Mutating a minibinder against a Salinimicrobium DUF2141 protein

The target is a DUF2141 domain-containing protein from Salinimicrobium.

Target sequence: MKNLIYLAFLFLSLGSQAQSADLSVEVSNVSGTKGIVIFSLFNKKNFMGPSPLSSLRAKIKDGLASASFKDLKPGEYGVIALHDKNENGKMDYSVQGMPLEDYGVSNNTLTFGPPQWEDAAFIIESKDKELKIRF

Starting binder sequence: DEILMEFLEENWDEKLRAVREVKELMKRGASLREAMSLFRDKYLRFTDDFRAAKEANGEPPTPEEYRIIRRLFYRLVRQ

The predicted pose of the binder on its target:
């Protein structure tokens, strides 16, 4: 009797640990062939900060760049996509402070100036998710 | 600063027309690239005027002065 209870607990614990989802991200309107696209994944706490939860680099082919963030826990996330033309890992700015490289956010909100969390936030649950980000 | 405030007040209607042009393009479903390109063109024209005024008084604009102008235009477009 006690052994069946312990097996039931073990079985339930294993089931709960399987919960994760993959996030596929894509930009299909990349201009030119120079550089790469960087996809940066954030939570609310670190949004637009120096240390994203994860960053993926994608090569450009026929105006398209894509990547996949694997095994995400359920939660709120935001993604920033950047066309990093000189592969220095960051946005380049003019002397007057204008961004020189294309970027986009999850949900495709048209944001001028620094993106805000409310414009980018989306939910990951148990199902895989796809984002099509537009530059 | 007095030169910056004079710049912001000068030709205010023209600056507002430029902001409205960007906002109208966004309403037509433009991409961020398209909208930012138009905004950049307008912003650079106005900041060239500001740079000329500052240089006529012996100093180029500072990064902070550009940031103030840029933040104002971003705010106007977002409204």
């Amino acid at each position: 009797m006690k052994n069946l209870i312990y097996l039931a607990f073990l079985f339930l614990s294993l089931g709960s640990q399987a919960q994760s989802a993959d996030l596929s991200v894509e930009v299909s309107n990349v201009s030119g062939t120079k550089g790469i696209v960087i996809f940066s994944l954030f939570n609310k706490k670190n949004f637009m900060g120096p240390s994203p939860l994860s960053s993926l680099r994608a090569k450009i082919k026929d105006g398209l760049a894509s990547a996949s963030f694997k095994d995400l826990k359920p939660g709120e996330y935001g993604v920033i996509a950047l066309h990093d033309k000189n592969e220095n890992g960051k946005m380049d700015y003019s002397v007057q402070g204008m961004p020189l490289e294309d970027y986009g956010v999850s949900n495709n909100t048209l944001t001028f100036g620094p993106p805000q969390w409310e414009d980018a936030a989306f939910i990951i649950e148990s199902k895989d998710k796809e984002l099509k980000i537009r530059f | 600063d007095e030169i910056l405030m004079e710049f912001l007040e000068e030709n205010w209607d023209e600056k507002l027309r430029a902001v409205r042009e960007v906002k109208e393009l966004m309403k037509r479903g433009a991409s961020l690239r398209e909208a930012m390109s138009l905004f950049r063109d307008k912003y650079l024209r106005f900041t060239d005027d500001f740079r000329a005024a500052k240089e006529a008084n012996g100093e180029p604009p500072t990064p902070e002065e550009y940031r103030i102008i840029r933040r104002l235009f971003y705010r106007l477009v977002r409204q």

Every structure and binding outcome here comes from computation, not from experiment.

1. Would aspartate in place of the binder's Leu44 disrupt binding to the target? No, predicted binding looks undisturbed, and the starting sequence remains the working design. Leu44, in the second helix, rests against the target's Gln96, while aspartate only grazes Gln96 and Met98. That leucine contact seems to contribute little.

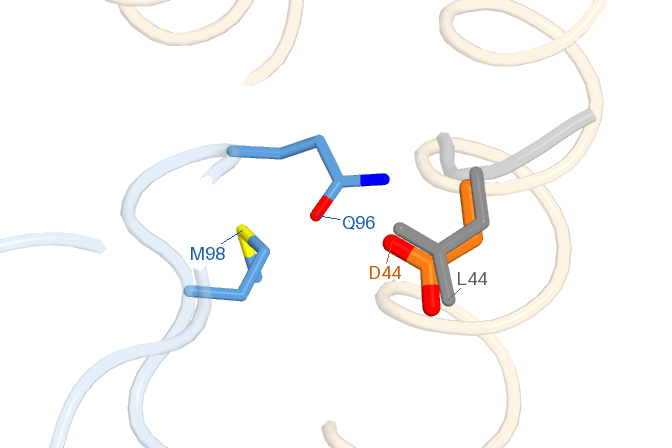
Aspartate in place of Leu44 near the target's Gln96 and Met98, with the old side chain gray, the new one orange and target residues blue. Here and below, any dashes link polar atoms that lie close in one sampled model; the text goes by what most predictions agree on, which may be fewer bonds.

2. Which way does affinity move with alanine in place of both Ser31 and Arg33, glutamate in place of Leu32 and serine in place of Met36? Far downward, in the prediction, with no reliable pose. In the working design, the binder's Ser31 touches the target's Arg134, Leu32 meets Tyr103, Arg33 forms a salt bridge with Asp102, and Met36 lies against Met98, Pro99, Tyr103 and Phe112. Losing a charge pair and nonpolar bulk together probably costs too much.

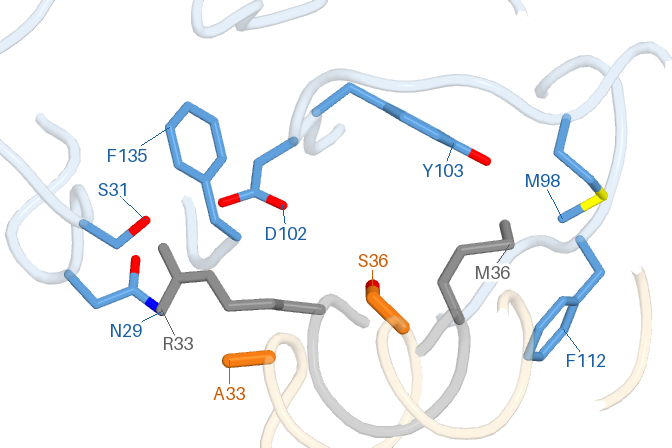
Serine in place of Met36 and alanine in place of Arg33, laid onto the earlier pose near the target's Asp102, Tyr103 and Phe112.

3. Is binding preserved with methionine in place of Ser31, valine in place of Arg40, histidine in place of Tyr74 and threonine in place of Arg78? No, predicted binding is greatly reduced, and the binder's placement becomes uncertain. Arg40 normally hydrogen-bonds to the target's backbone at Pro99, and Arg78 at Phe112 and Pro114, while Tyr74 covers Phe112 and Gly113. Shorter side chains may not reach this loop, though no single mutation can be blamed.

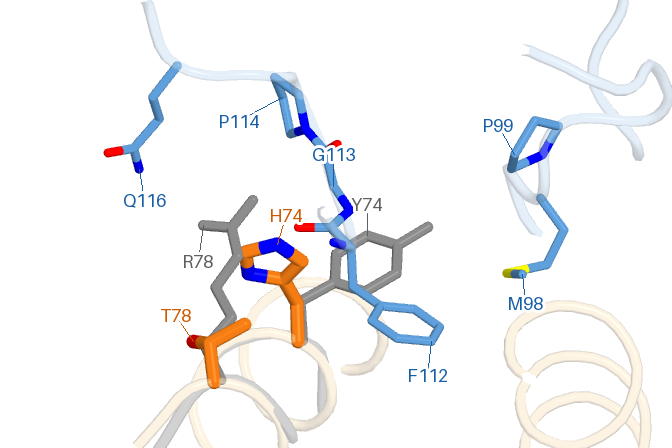
Histidine in place of Tyr74 and threonine in place of Arg78, laid onto the earlier pose near the target's Phe112, Gly113 and Pro114.

4. Would serine in place of Asp1, glutamine in place of Leu32, valine in place of Ala35 and leucine in place of Phe39 tighten or loosen the grip? Tighten it, the model predicts, and all four enter the working design. Gln32 keeps leucine's contact with the target's Tyr103, reaches Leu110, and adds hydrogen bonds to Tyr103 and the Thr111 backbone. Val35 touches the target's Leu110 as well as Phe112, Leu39 keeps Phe112 but gives up Met98, and Ser1 makes no lasting contact. The new bonds and fuller packing plausibly help, but the credit belongs to the group.

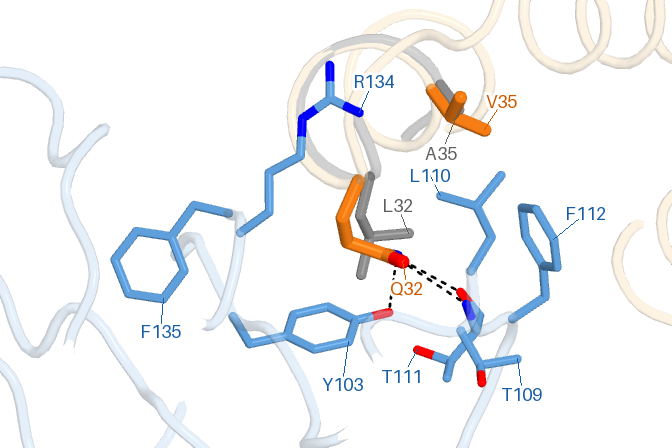
Glutamine in place of Leu32 and valine in place of Ala35, beside the target's Tyr103, Leu110, Thr111 and Phe112.

5. Do phenylalanine in place of Ala30, tryptophan in place of Ser31, leucine in place of Val35 and asparagine in place of Tyr74 make a better binder? No, a much worse one by prediction, with no dependable pose. Three larger side chains may crowd the approach to the target's Leu110, Phe112 and Arg134. Asparagine also removes the ring that lies over the target's Met98, Phe112 and Gly113.

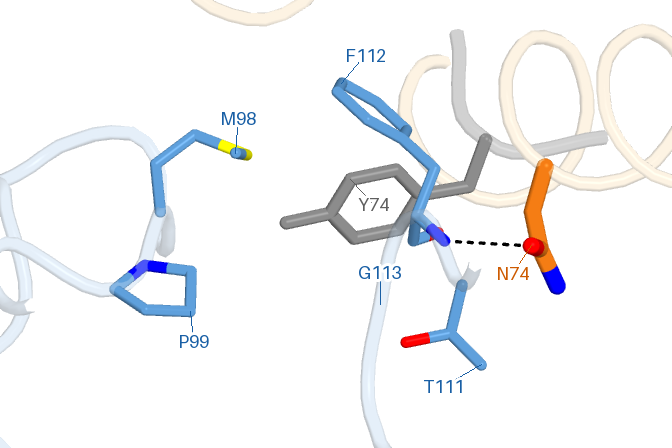
Asparagine in place of Tyr74, with the target's Met98, Phe112 and Gly113.

6. Would valine in place of Ala30 disrupt binding? Yes, predicted binding is badly disrupted. Ala30, in the loop before the second helix, only brushes the target's Leu110 and Arg134, and valine brushes Leu110 alone. Elsewhere, despite a few new contacts, the binder's Met26 and Val35 leave the target's Phe112, and Gly29 loses its backbone hydrogen bond to Arg134. The branched side chain may shift the loop and upset nearby packing.

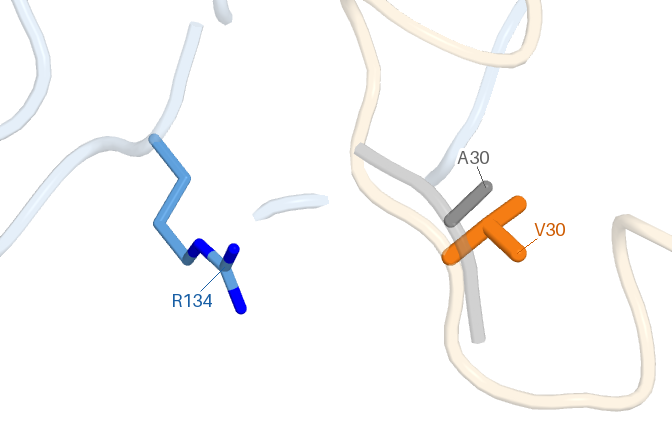
Valine in place of Ala30, near the target's Arg134.

7. Which way does affinity move with aspartate in place of Leu44, now on the updated working design? Upward, according to the model, and the mutation is kept. Aspartate again trades leucine's packing on the target's Gln96 for glancing contacts, but this time the binder's Asp48 gains a hydrogen bond to Gln96. The benefit may be indirect and, given trial 1, dependent on the surrounding sequence.

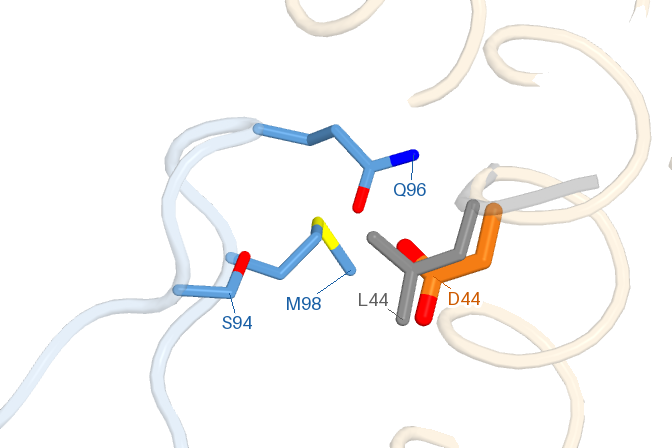
Aspartate in place of Leu44, near the target's Ser94, Gln96 and Met98.

8. Is binding preserved with isoleucine in place of Gln32, leucine in place of Arg33 and phenylalanine in place of Val35? No, it is predicted to fall sharply, and no trustworthy pose emerges. Nonpolar side chains cannot supply Gln32's hydrogen bonds, or Arg33's links to the target's Asp102 and Asn29 backbone. Phenylalanine may also be too large for valine's spot against the target's Leu110 and Phe112.

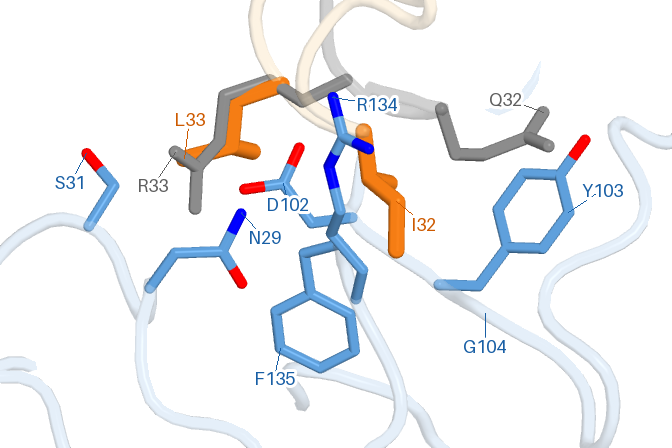
Isoleucine in place of Gln32 and leucine in place of Arg33, laid onto the earlier pose near the target's Asn29, Asp102 and Tyr103.

9. Would asparagine in place of Met36, leucine in place of Thr47, serine in place of Arg51 and lysine in place of Arg70 tighten or loosen the grip? Loosen it greatly, the prediction says. Asn36 loses methionine's hold on the target's Pro99 and Phe112, and Ser51 drops a faint contact with Gln96. Leu47 cannot form threonine's hydrogen bond to the target's Gln96, and Lys70 bonds to the backbone only at Gly97, where arginine also reaches Gln96. These losses probably add up.

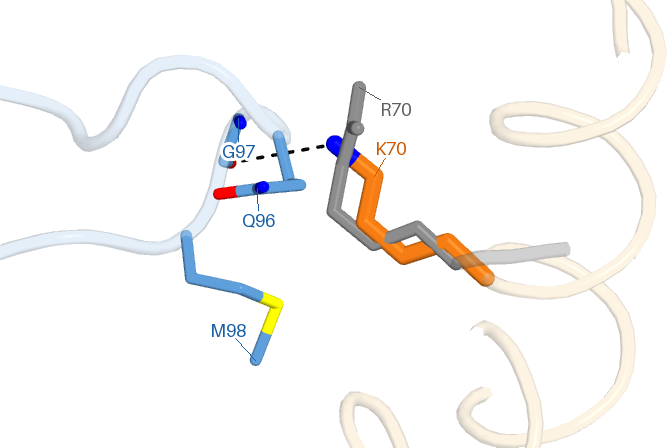
Lysine in place of Arg70, beside the target's Gln96, Gly97 and Met98.

10. Do threonine in place of Met36, asparagine in place of Leu39, and methionine in place of both Arg40 and Val77 make a better binder? No, the computed result is far worse. Thr36 and Asn39 both lose the target's Phe112, although Met77 keeps it. Met40 still touches the target's Met98 but lacks arginine's bond to the Pro99 backbone. Small polar side chains seem ill suited to this greasy patch.

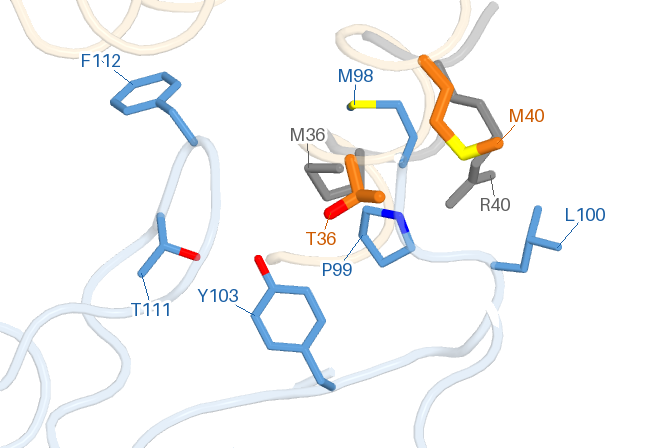
Threonine in place of Met36 and methionine in place of Arg40, near the target's Met98, Pro99 and Phe112.

11. Would leucine in place of Lys15, aspartate in place of Ser37 and valine in place of Ala53 disrupt binding? No, they enhance predicted binding, and all three join the working design. These positions in the first two helices make no steady contact with the target before or after, so the contacts do not explain the gain.

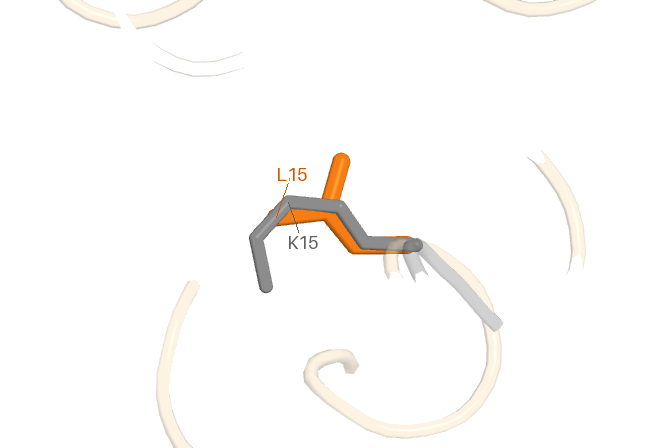
Leucine in place of Lys15, with no target residue close enough to draw.

12. Which way does affinity move with tryptophan in place of Gln32, glutamate in place of Met36, histidine in place of Tyr66 and serine in place of Arg70? Steeply downward in the model, which cannot place the binder with confidence. Tryptophan may crowd the target's Tyr103, and glutamate brings charge to where methionine meets Pro99 and Phe112. In the third helix, Tyr66's contact with the target's Gln96 is put at risk, and serine is probably too short for Arg70's backbone bonds.

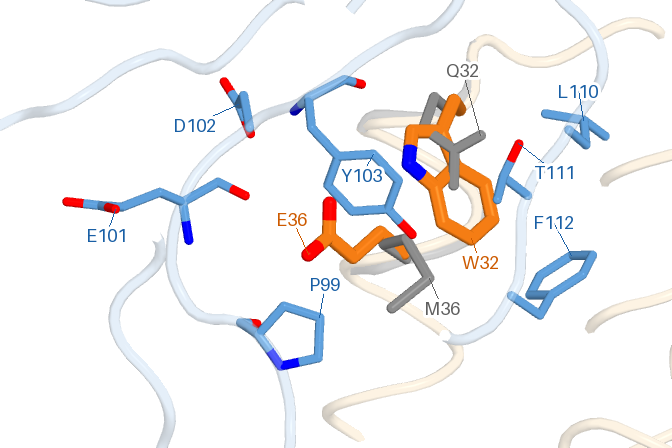
Tryptophan in place of Gln32 and glutamate in place of Met36, laid onto the earlier pose near the target's Pro99, Tyr103 and Phe112.

13. Is binding preserved with proline in place of Ala30? Yes, predicted binding is essentially preserved, and the working design keeps alanine. Proline skims the target's Leu110 and Arg134 just as alanine does, so its compact ring may suit the loop better than valine. The binder's Gly29 again loses its bond to the target's Arg134, which suggests that this loss alone does not explain trial 6.

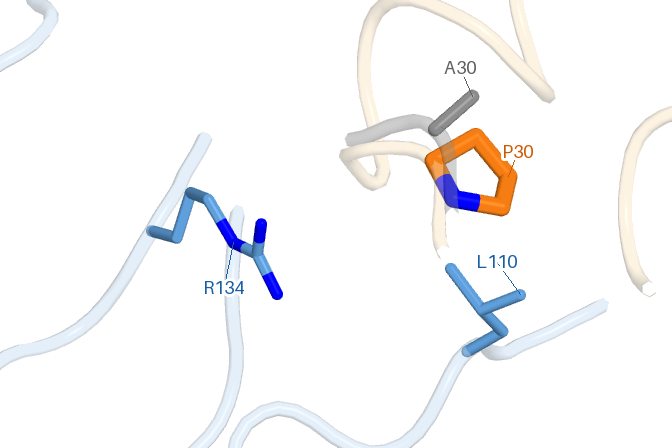
Proline in place of Ala30, near the target's Leu110 and Arg134.

14. Would phenylalanine in place of Gln32 tighten or loosen the grip? Loosen it, by prediction, so glutamine stays. The ring sits against the target's Tyr103, Leu110 and Thr111 but makes neither of glutamine's hydrogen bonds. The binder's Gly29 and Ser31 also lose their contacts with the target's Arg134 and Phe135. As a lone mutation, this is the clearest sign that position 32 benefits from a hydrogen-bonding side chain.

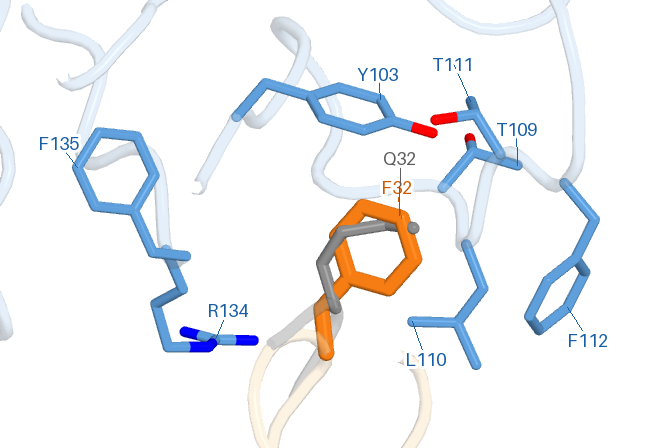
Phenylalanine in place of Gln32, beside the target's Tyr103, Leu110 and Thr111.

15. Do glutamine in place of Ala30, methionine in place of Leu39 and histidine in place of Arg70 make a better binder? No, the modelled binder is far worse. Met39 keeps leucine's contacts, but His70 loses arginine's bonds to the target's Gln96 and Gly97 backbone. Gln30 only skims the target's Leu110, and the binder's loop lets go of Arg134. Either change could contribute.

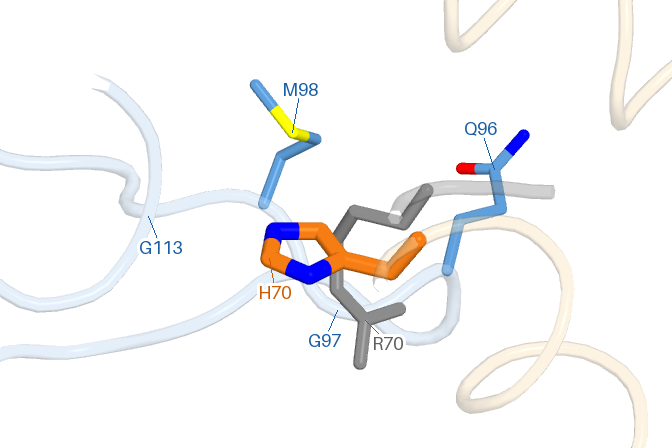
Histidine in place of Arg70, near the target's Gln96, Gly97 and Met98.

16. Would isoleucine in place of Arg40, phenylalanine in place of Tyr66 and valine in place of Arg78 disrupt binding? Yes, predicted binding weakens. The new side chains still touch the target's Met98, Gln96 and Phe112, respectively, but Ile40 cannot bond to the Pro99 backbone. That loss is a plausible cause, though it is not tested alone.

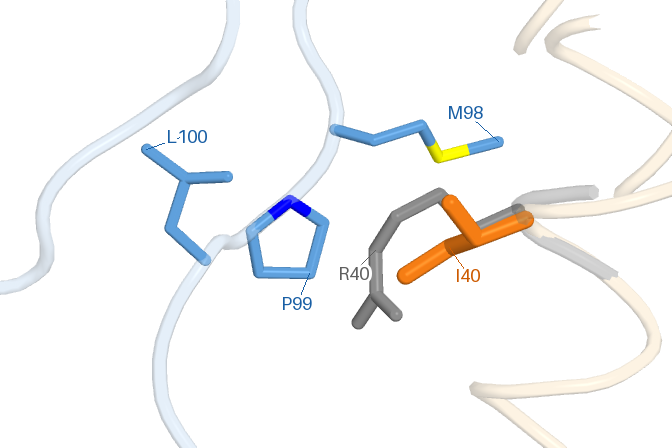
Isoleucine in place of Arg40, beside the target's Met98, Pro99 and Leu100.

The best design overall comes from trial 11 and also carries the mutations of trials 4 and 7. It is predicted to bind far better than the start, with a confidently modelled interface.

Final binder sequence: SEILMEFLEENWDELLRAVREVKELMKRGASQREVMDLLRDKYDRFTDDFRAVKEANGEPPTPEEYRIIRRLFYRLVRQ

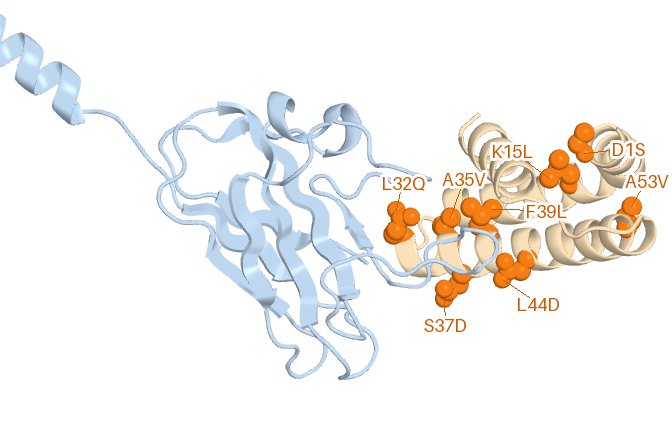
The whole final complex, with the target pale blue, the binder pale orange and the side chains that differ from the start as orange spheres.

What does this target want from a binder? The predictions favor nonpolar cover for the target's Met98, Pro99, Leu110 and Phe112, supplied by the binder's Met26, Val35, Met36, Leu39, Tyr74 and Val77. Around that patch, they favor side chains that reach polar partners on the target: Gln32 for Tyr103 and the Thr111 backbone, Arg33 for Asp102, Arg40 for the Pro99 backbone, and Tyr43 and Arg70 for the backbone around Gln96. Aspartate at binder position 44 is neutral or helpful, depending on its background.

They disfavor valine at binder position 30, where alanine or proline fits, and phenylalanine at 32. On less direct evidence, from combined mutations, they also disfavor polar replacements for Met36, side chains larger than valine at 35, and replacing the arginines at 33, 40 and 70.